A lysine on one of the target's helices stands out at this site, with the starting binder's acidic side chains gathered around it. The target is a ComF family protein from Actinomycetota, possibly a single domain, and the binder is an 89-residue minibinder. All structures and binding outcomes here are computed rather than measured.

Target: MVSTSDGWCRDCVDRDLRFSSARSAFEYTGVTQELVAALKYGGQRQVAKIMAKTAAEAFMDLCGRVCPVAVTWVPSHSSVVRDRGYNQAELLARELTVRVRVSSPVELVRKTRKTAHQQALGREERARNLAGAFSTTAVHAELQSAGSVVLVDDVYTTGATASAVADAIRQGNGQEVHVFTYARALGEVPCFAD

Starting binder: NKDDEEEFEKLFSEIEKLGEEIVKGNGDSEEKIEKIEKIIKKIKKLRKDDDDDEAYIDAYELLIKILKKAKNKDDREKLEKIIIGLIKQ

Predicted structure:
């Protein structure tokens, strides 16, 4: 298990990623896989609370380091929210901000296009799949120019989705984007907080 | 309910003590892990119908902390089974 000494993952530094850092609370194995799956299928507020409580220290440390002007989440397409009834990244973001007593998260980015499943795609193909999939909101337009934003998702894999969302945020107002996820999949990015 | 709160505190203290013994132990922890599972079942019965059940969330957090500190592979596997079983209920 490896985390970067400066809050940057090694892979993030060596890639053209649009976010400034990525921090994950856990490896995506065993119990953490079951929690993520339970959040995805059940949408239970209790599961989001468990995840937030166990990840709160890492999230608080990140927020203390970057002093974000806003916390946001990786959006789902409206059809996914309609079918499932919620966005798991939003649920997690809301419970995390409650636990560390920072301002409630706000929607800065909307997913306006469905994208193909990324599991079978290479890194460049993943970037092309995500091009133009995200647009900023009126809330983002009103946000303070410059400064830092914390972007929450449930699992970090390649960083492609986070990078696309970060790109949209940065091009609008020039904010730095720092990614926080509950879990990180092994073998892609050695960015792990134990 | 004040009586339930005192009961939860007693049950958490017992889990903490058993967890410390598992982390420090050089021997078979199976009996201690079974005791932890029984305590967790008690907590589940007591928390029934409570909205925003912080006691249940605290129990999960405590089990995850014990799992992270446990060095014996068999102990970790048994603890994982308990936690996963709770998630799936």
């Amino acid at each position: 298990m490896v985390s970067t000494s400066d809050g940057w993952c090694r892979d993030c530094v060596d890639r053209d990623l649009r976010f400034s850092s990525a921090r994950s609370a856990f490896e995506y194995t065993g119990v953490t896989q079951e929690l993520v799956a339970a959040l995805k299928y059940g949408g239970q507020r209790q599961v989001a609370k468990i995840m937030a409580k166990t990840a709160a220290e890492a999230f608080m440390d990140l927020c203390g380091r970057v002093c974000p002007v806003a916390v946001t989440w990786v959006p789902s397409h409206s059809s996914v929210v309609r079918d499932r009834g919620y966005n798991q990244a939003e649920l997690l973001a809301r419970e995390l901000t409650v636990r560390v007593r920072v301002s409630s998260p706000v929607e800065l980015v909307r997913k306006t296009r469905k994208t193909a499943h990324q599991q079978a795609l290479g890194r460049e193909e993943r970037a092309r799949n995500l091009a133009g999939a995200f647009s900023t909101t009126a809330v983002h337009a009103e946000l303070q120019s410059a400064g830092s934003v914390v972007l929450v998702d449930d699992v970090y894999t390649t960083g492609a989705t986070a990078s696309a969302v970060a790109d949209a945020i940065r091009q609008g107002n020039g904010q730095e984007v720092h990614v926080f996820t509950y879990a990180r999949a092994l073998g892609e990015v050695p960015c792990f907080a134990d | 309910n004040k009586d339930d709160e005192e009961e939860f505190e007693k049950l958490f203290s017992e889990i903490e003590k058993l967890g410390e013994e598992i982390v420090k132990g050089n021997g078979d922890s199976e009996e201690k892990i079974e005791k932890i599972e029984k305590i967790i079942k008690k907590i589940k019965k007591l928390r029934k119908d409570d909205d925003d059940d912080e006691a249940y969330i605290d129990a999960y957090e405590l089990l995850i902390k014990i799992l992270k500190k446990a060095k014996n592979k068999d102990d970790r596997e048994k603890l994982e089974k308990i936690i996963i079983g709770l998630i799936k209920q």

That lysine is K53. Binder helix 3 lies against it and the neighboring K49, I50 and T54, while helix 4 covers the target's V31, E34 and L35. Each candidate mutates the binder and is compared with the baseline, the best design so far.

## Candidate 1: K68M

Introducing K68M improves predicted binding. On helix 3, lysine only grazes the target's F26 and D194, whereas methionine packs against F26. A flexible, nonpolar side chain probably suits the aromatic ring better. M68 is carried forward.

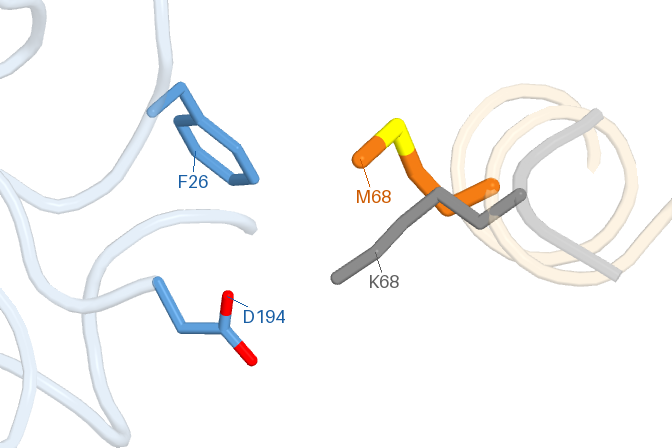
K68M beside the target's F26 and D194, with the old side chain gray, the new one orange and target residues blue. Dashes in these pictures mark polar contacts in a single prediction; only those that persist from model to model count as bonds in the text.

## Candidate 2: K2L+I57V

Built from the baseline, K2L+I57V is the stronger predicted binder. Position 2, on helix 1, makes no lasting target contact either way, and valine keeps isoleucine's packing against the target's K49 and I50. Binder E80 gains a hydrogen bond to the target's M1 backbone. Neither mutation can be credited alone, and both are kept.

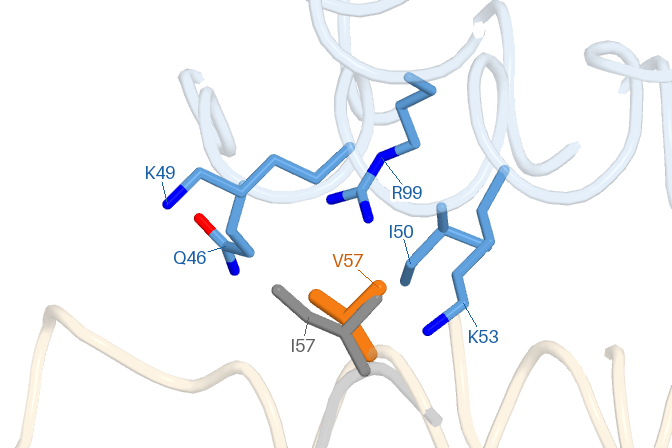
I57V near the target's K49, I50 and K53.

## Candidate 3: E54I+V57I

Versus the baseline, E54I+V57I is predicted to bind worse. Isoleucine at 54 gives up the salt bridge to the target's R99, while position 57 packs as before. Binder E80 also loses its bond to the target's M1. The individual costs are unclear, and the baseline stands.

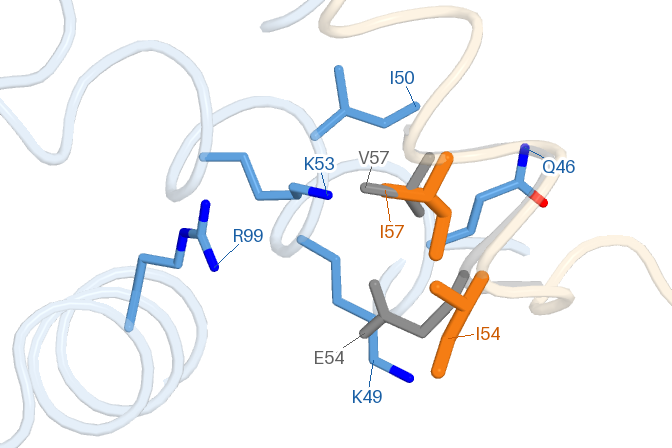
E54I+V57I near the target's K49, I50 and R99.

## Candidate 4: E80M

With E80M, the modelled complex appears far less stable. Methionine on helix 4 packs against the target's G30 and V31 but cannot keep glutamate's hydrogen bond to M1. Binder L67 gains contact with V31, while I84 loses it and I87 comes away from the target's E34. The mutation may unsettle helix 4, and it is dropped.

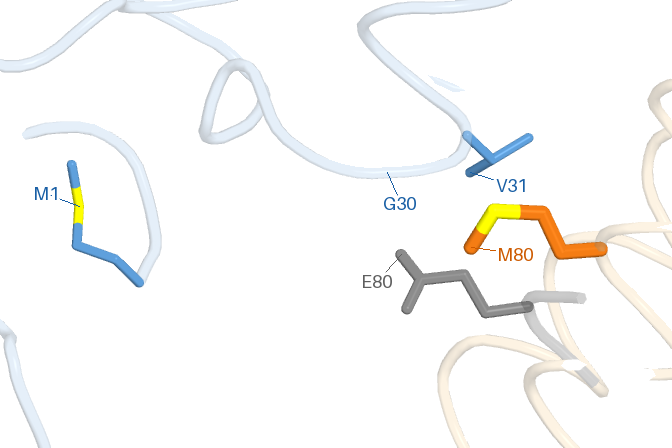
E80M with the target's M1, G30 and V31.

## Candidate 5: E61N

The predicted effect of E61N is strongly negative. Glutamate on helix 3 packs against the target's K53 and T54 and forms a salt bridge with K53. Asparagine still touches K53 and hydrogen-bonds to the T54 backbone, but binder I87 loses the target's E34. Removing negative charge beside the lysine is a plausible cause. E61 stays.

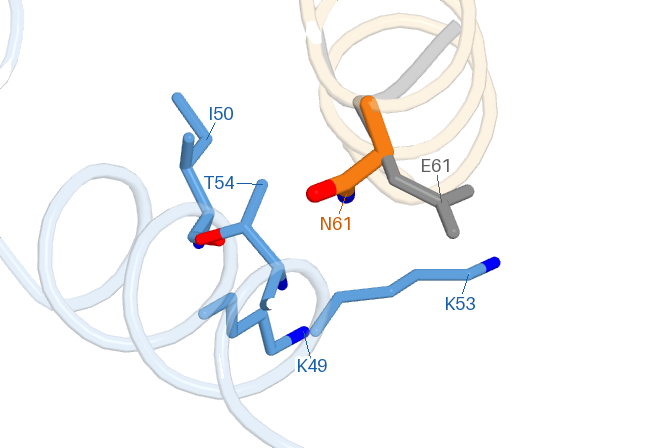
E61N beside the target's K53 and T54.

## Candidate 6: D58N

If D58N is introduced, binding is expected to stay about the same. The salt bridge to the target's K53 becomes a hydrogen bond, which apparently suffices at this position. The baseline keeps D58.

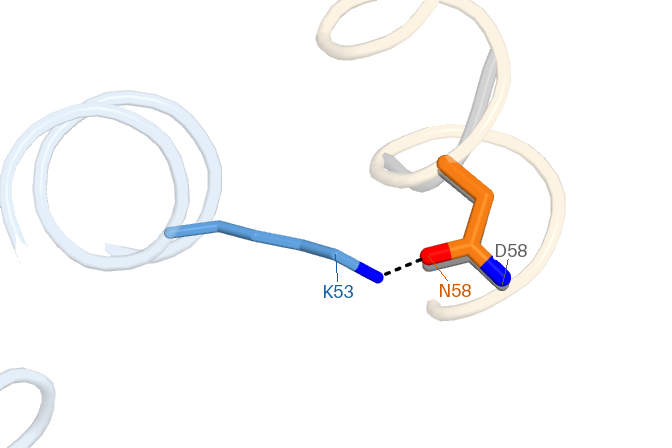
D58N facing the target's K53.

## Candidate 7: V57S+R76P

V57S+R76P brings a large decline in predicted binding, and the binder can no longer be placed reliably. In the baseline, V57 packs against the target's K49 and I50, and R76 hydrogen-bonds to its M1 backbone. Serine offers less nonpolar surface and proline may distort helix 4, so either could be responsible. Neither is kept.

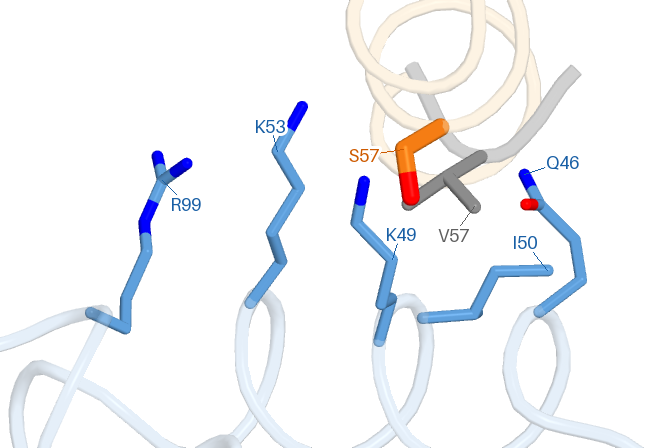
V57S near the target's K49, I50 and K53.

## Candidate 8: E7K

The E7K variant is predicted to be neither stronger nor weaker than the baseline. This helix 1 position has no persistent target contact with either charge, which probably explains the indifference. E7 stays.

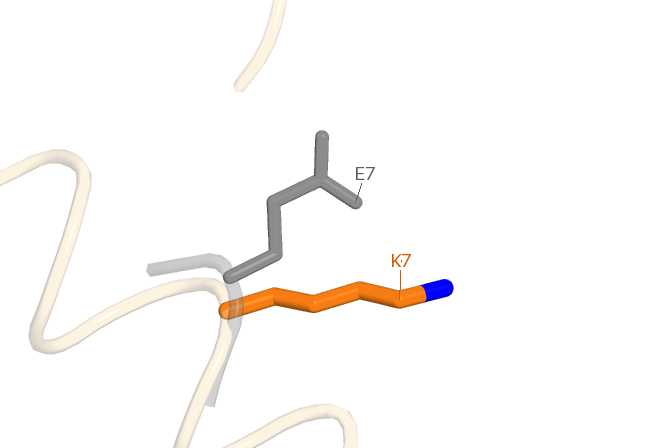
E7K, with no target residue close enough to be drawn.

## Candidate 9: E61H+E80K

Against the baseline, E61H+E80K binds far worse in the prediction. Histidine packs against the target's K53 and T54 without the salt bridge, and lysine keeps contact with V31 without the bond to M1. Binder I87 again loses the target's E34. Either lost acid could matter, and both are retained.

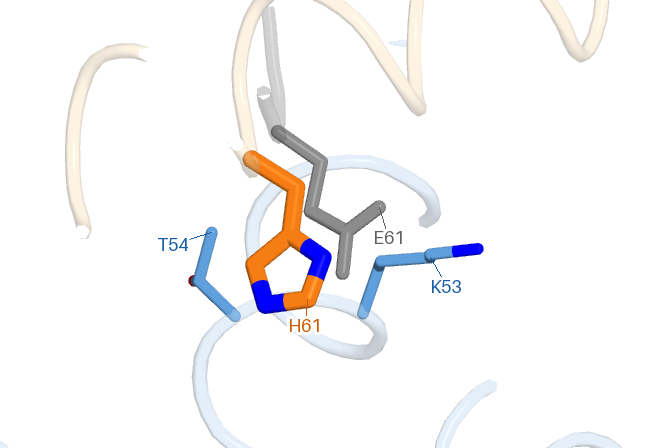
E61H beside the target's K53 and T54.

## Candidate 10: E54R+I87D

Carrying E54R+I87D, the computed complex appears far less stable, with no dependable binding position. Arginine replaces the acid paired with the target's R99. Aspartate replaces a helix 4 isoleucine packed against the target's E34 and L35, plausibly putting charge where both neighbors disfavor it. This pair alone cannot separate the effects, and it is discarded.

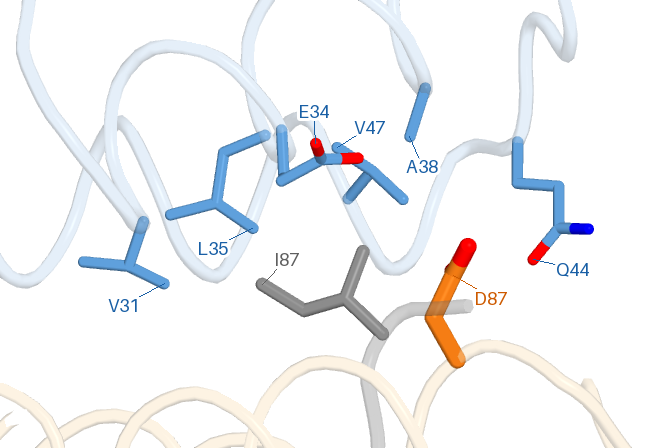
I87D among the target's V31, E34, L35 and A38.

## Candidate 11: I83W

I83W has a strongly negative effect on predicted binding. Isoleucine on helix 4 rests against the target's V31, whereas tryptophan leaves the binder's placement uncertain. The large ring probably does not fit, so I83 stays.

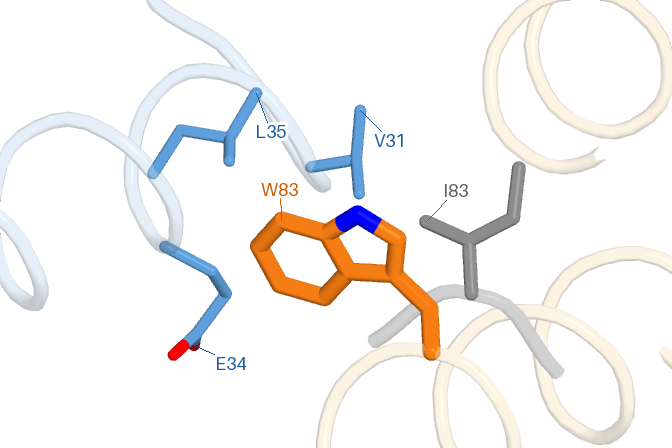
I83W near the target's V31, E34 and L35.

## Candidate 12: K88M

If K88M is introduced, binding is expected to weaken. Lysine at the end of helix 4 both packs and pairs with the target's E34. Methionine holds no contact, and binder I87 also slips off E34. A positive charge seems useful here, and the baseline is unchanged.

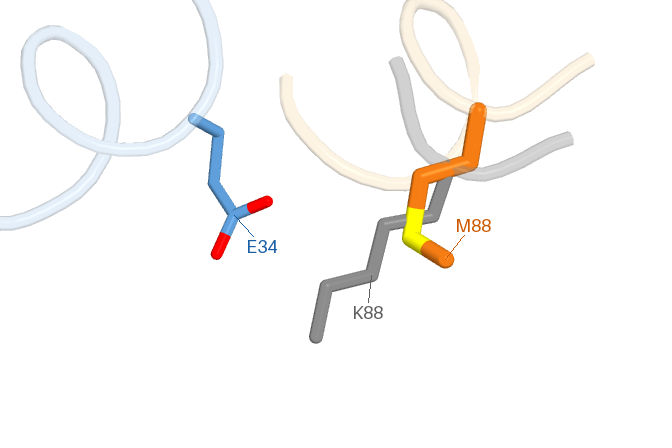
K88M near the target's E34.

## Candidate 13: E61D

Introducing E61D improves predicted binding. Aspartate still packs against the target's K53 and T54, although the K53 salt bridge and binder E80's bond to M1 both disappear. The contacts do not explain the gain. Given E61N, nearby negative charge may matter more than the bridge itself. D61 joins the baseline.

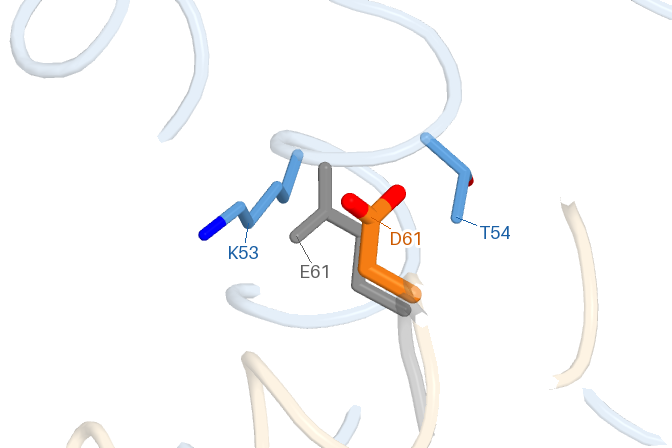
E61D beside the target's K53 and T54.

## Candidate 14: Y56I+K88R

The Y56I+K88R variant is the stronger predicted binder. Isoleucine on helix 3 packs against the target's Q46, which tyrosine only brushes. In this baseline K88 merely packs against the target's E34, and arginine adds a salt bridge. Binder I64 also reaches the target's V31. Either mutation could contribute, and both go forward.

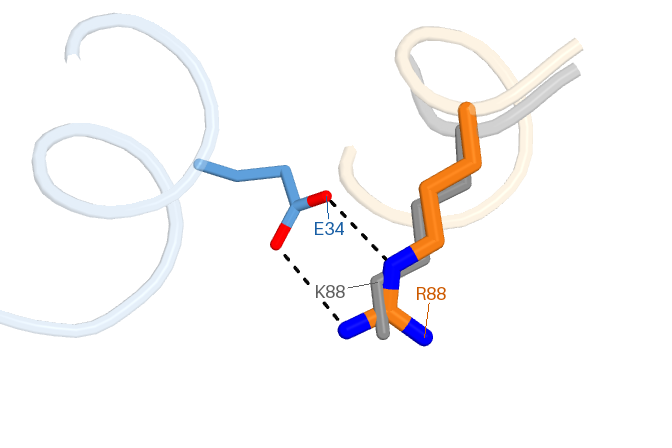
K88R beside the target's E34.

## Candidate 15: V57F+D58Q

Versus the baseline, V57F+D58Q is predicted to bind far worse, with no reliable placement. Baseline V57 nestles against the target's K49, I50 and K53, and D58 pairs with K53. Since D58N is tolerated, crowding by phenylalanine is the likelier cause, though neither mutation is tested alone. Both are dropped.

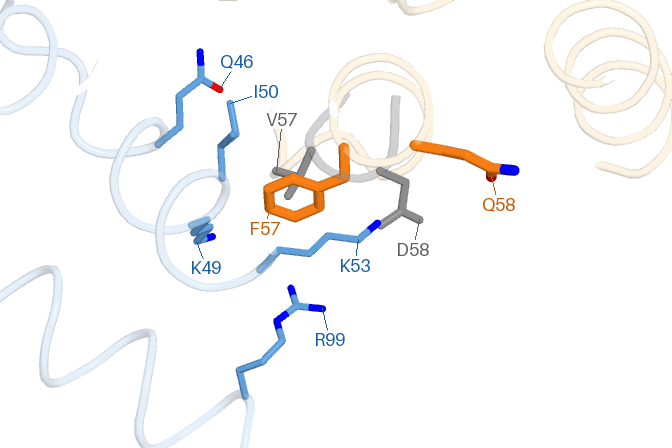
V57F+D58Q near the target's K49, I50 and K53.

## Candidate 16: E54R

With E54R, the modelled complex appears as stable as the baseline. The salt bridge to the target's R99 is lost, and binder D53 takes over from D52 in pairing with the target's K49. The R99 bridge thus looks dispensable, pointing to I87D as the likelier problem in candidate 10. E54 stays.

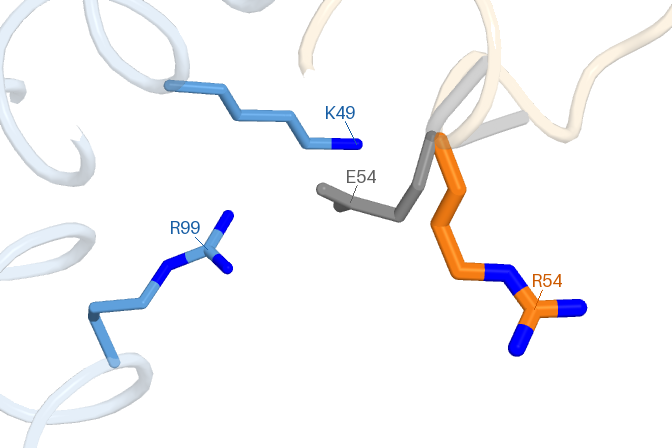
E54R with the target's K49 and R99.

## What the predictions favor

The best design is candidate 14, carrying K2L+Y56I+I57V+E61D+K68M+K88R. It is predicted to bind far better than the starting binder, with a confidently modelled interface.

Final binder: NLDDEEEFEKLFSEIEKLGEEIVKGNGDSEEKIEKIEKIIKKIKKLRKDDDDDEAIVDAYDLLIKILMKAKNKDDREKLEKIIIGLIRQ

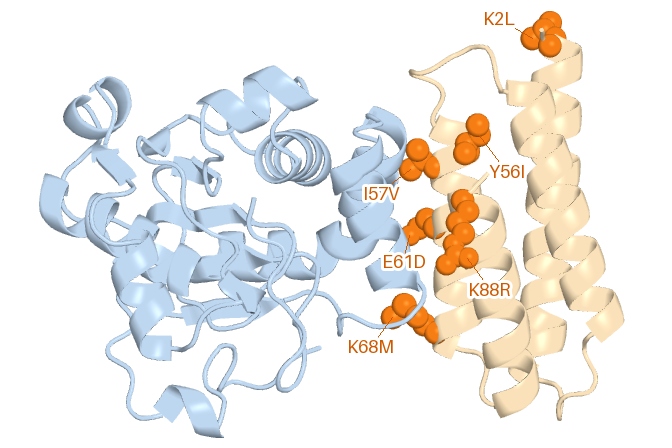
The final complex, with the target pale blue, the binder pale orange and side chains that differ from the start as orange spheres.

On binder helix 3, the predictions favor an acid at 61 beside the target's K53, preferably aspartate, and methionine at 68 against F26. Compact nonpolar residues at 56 and 57 appear to suit the target's Q46, K49 and I50, though the evidence comes from paired mutations. Positions 54 and 58 look more forgiving.

On helix 4, they favor glutamate at 80, isoleucine at 83 and 87 against the target's V31 and L35, and a positive residue at 88 facing E34. The binder's I87 loses E34 only in candidates predicted to be weaker, so that contact is worth watching.

Avoid removing the charge at 61, 80 or 88, or placing a bulky ring at 83. On less direct evidence, also avoid phenylalanine or serine at 57, proline at 76 and an acid at 87.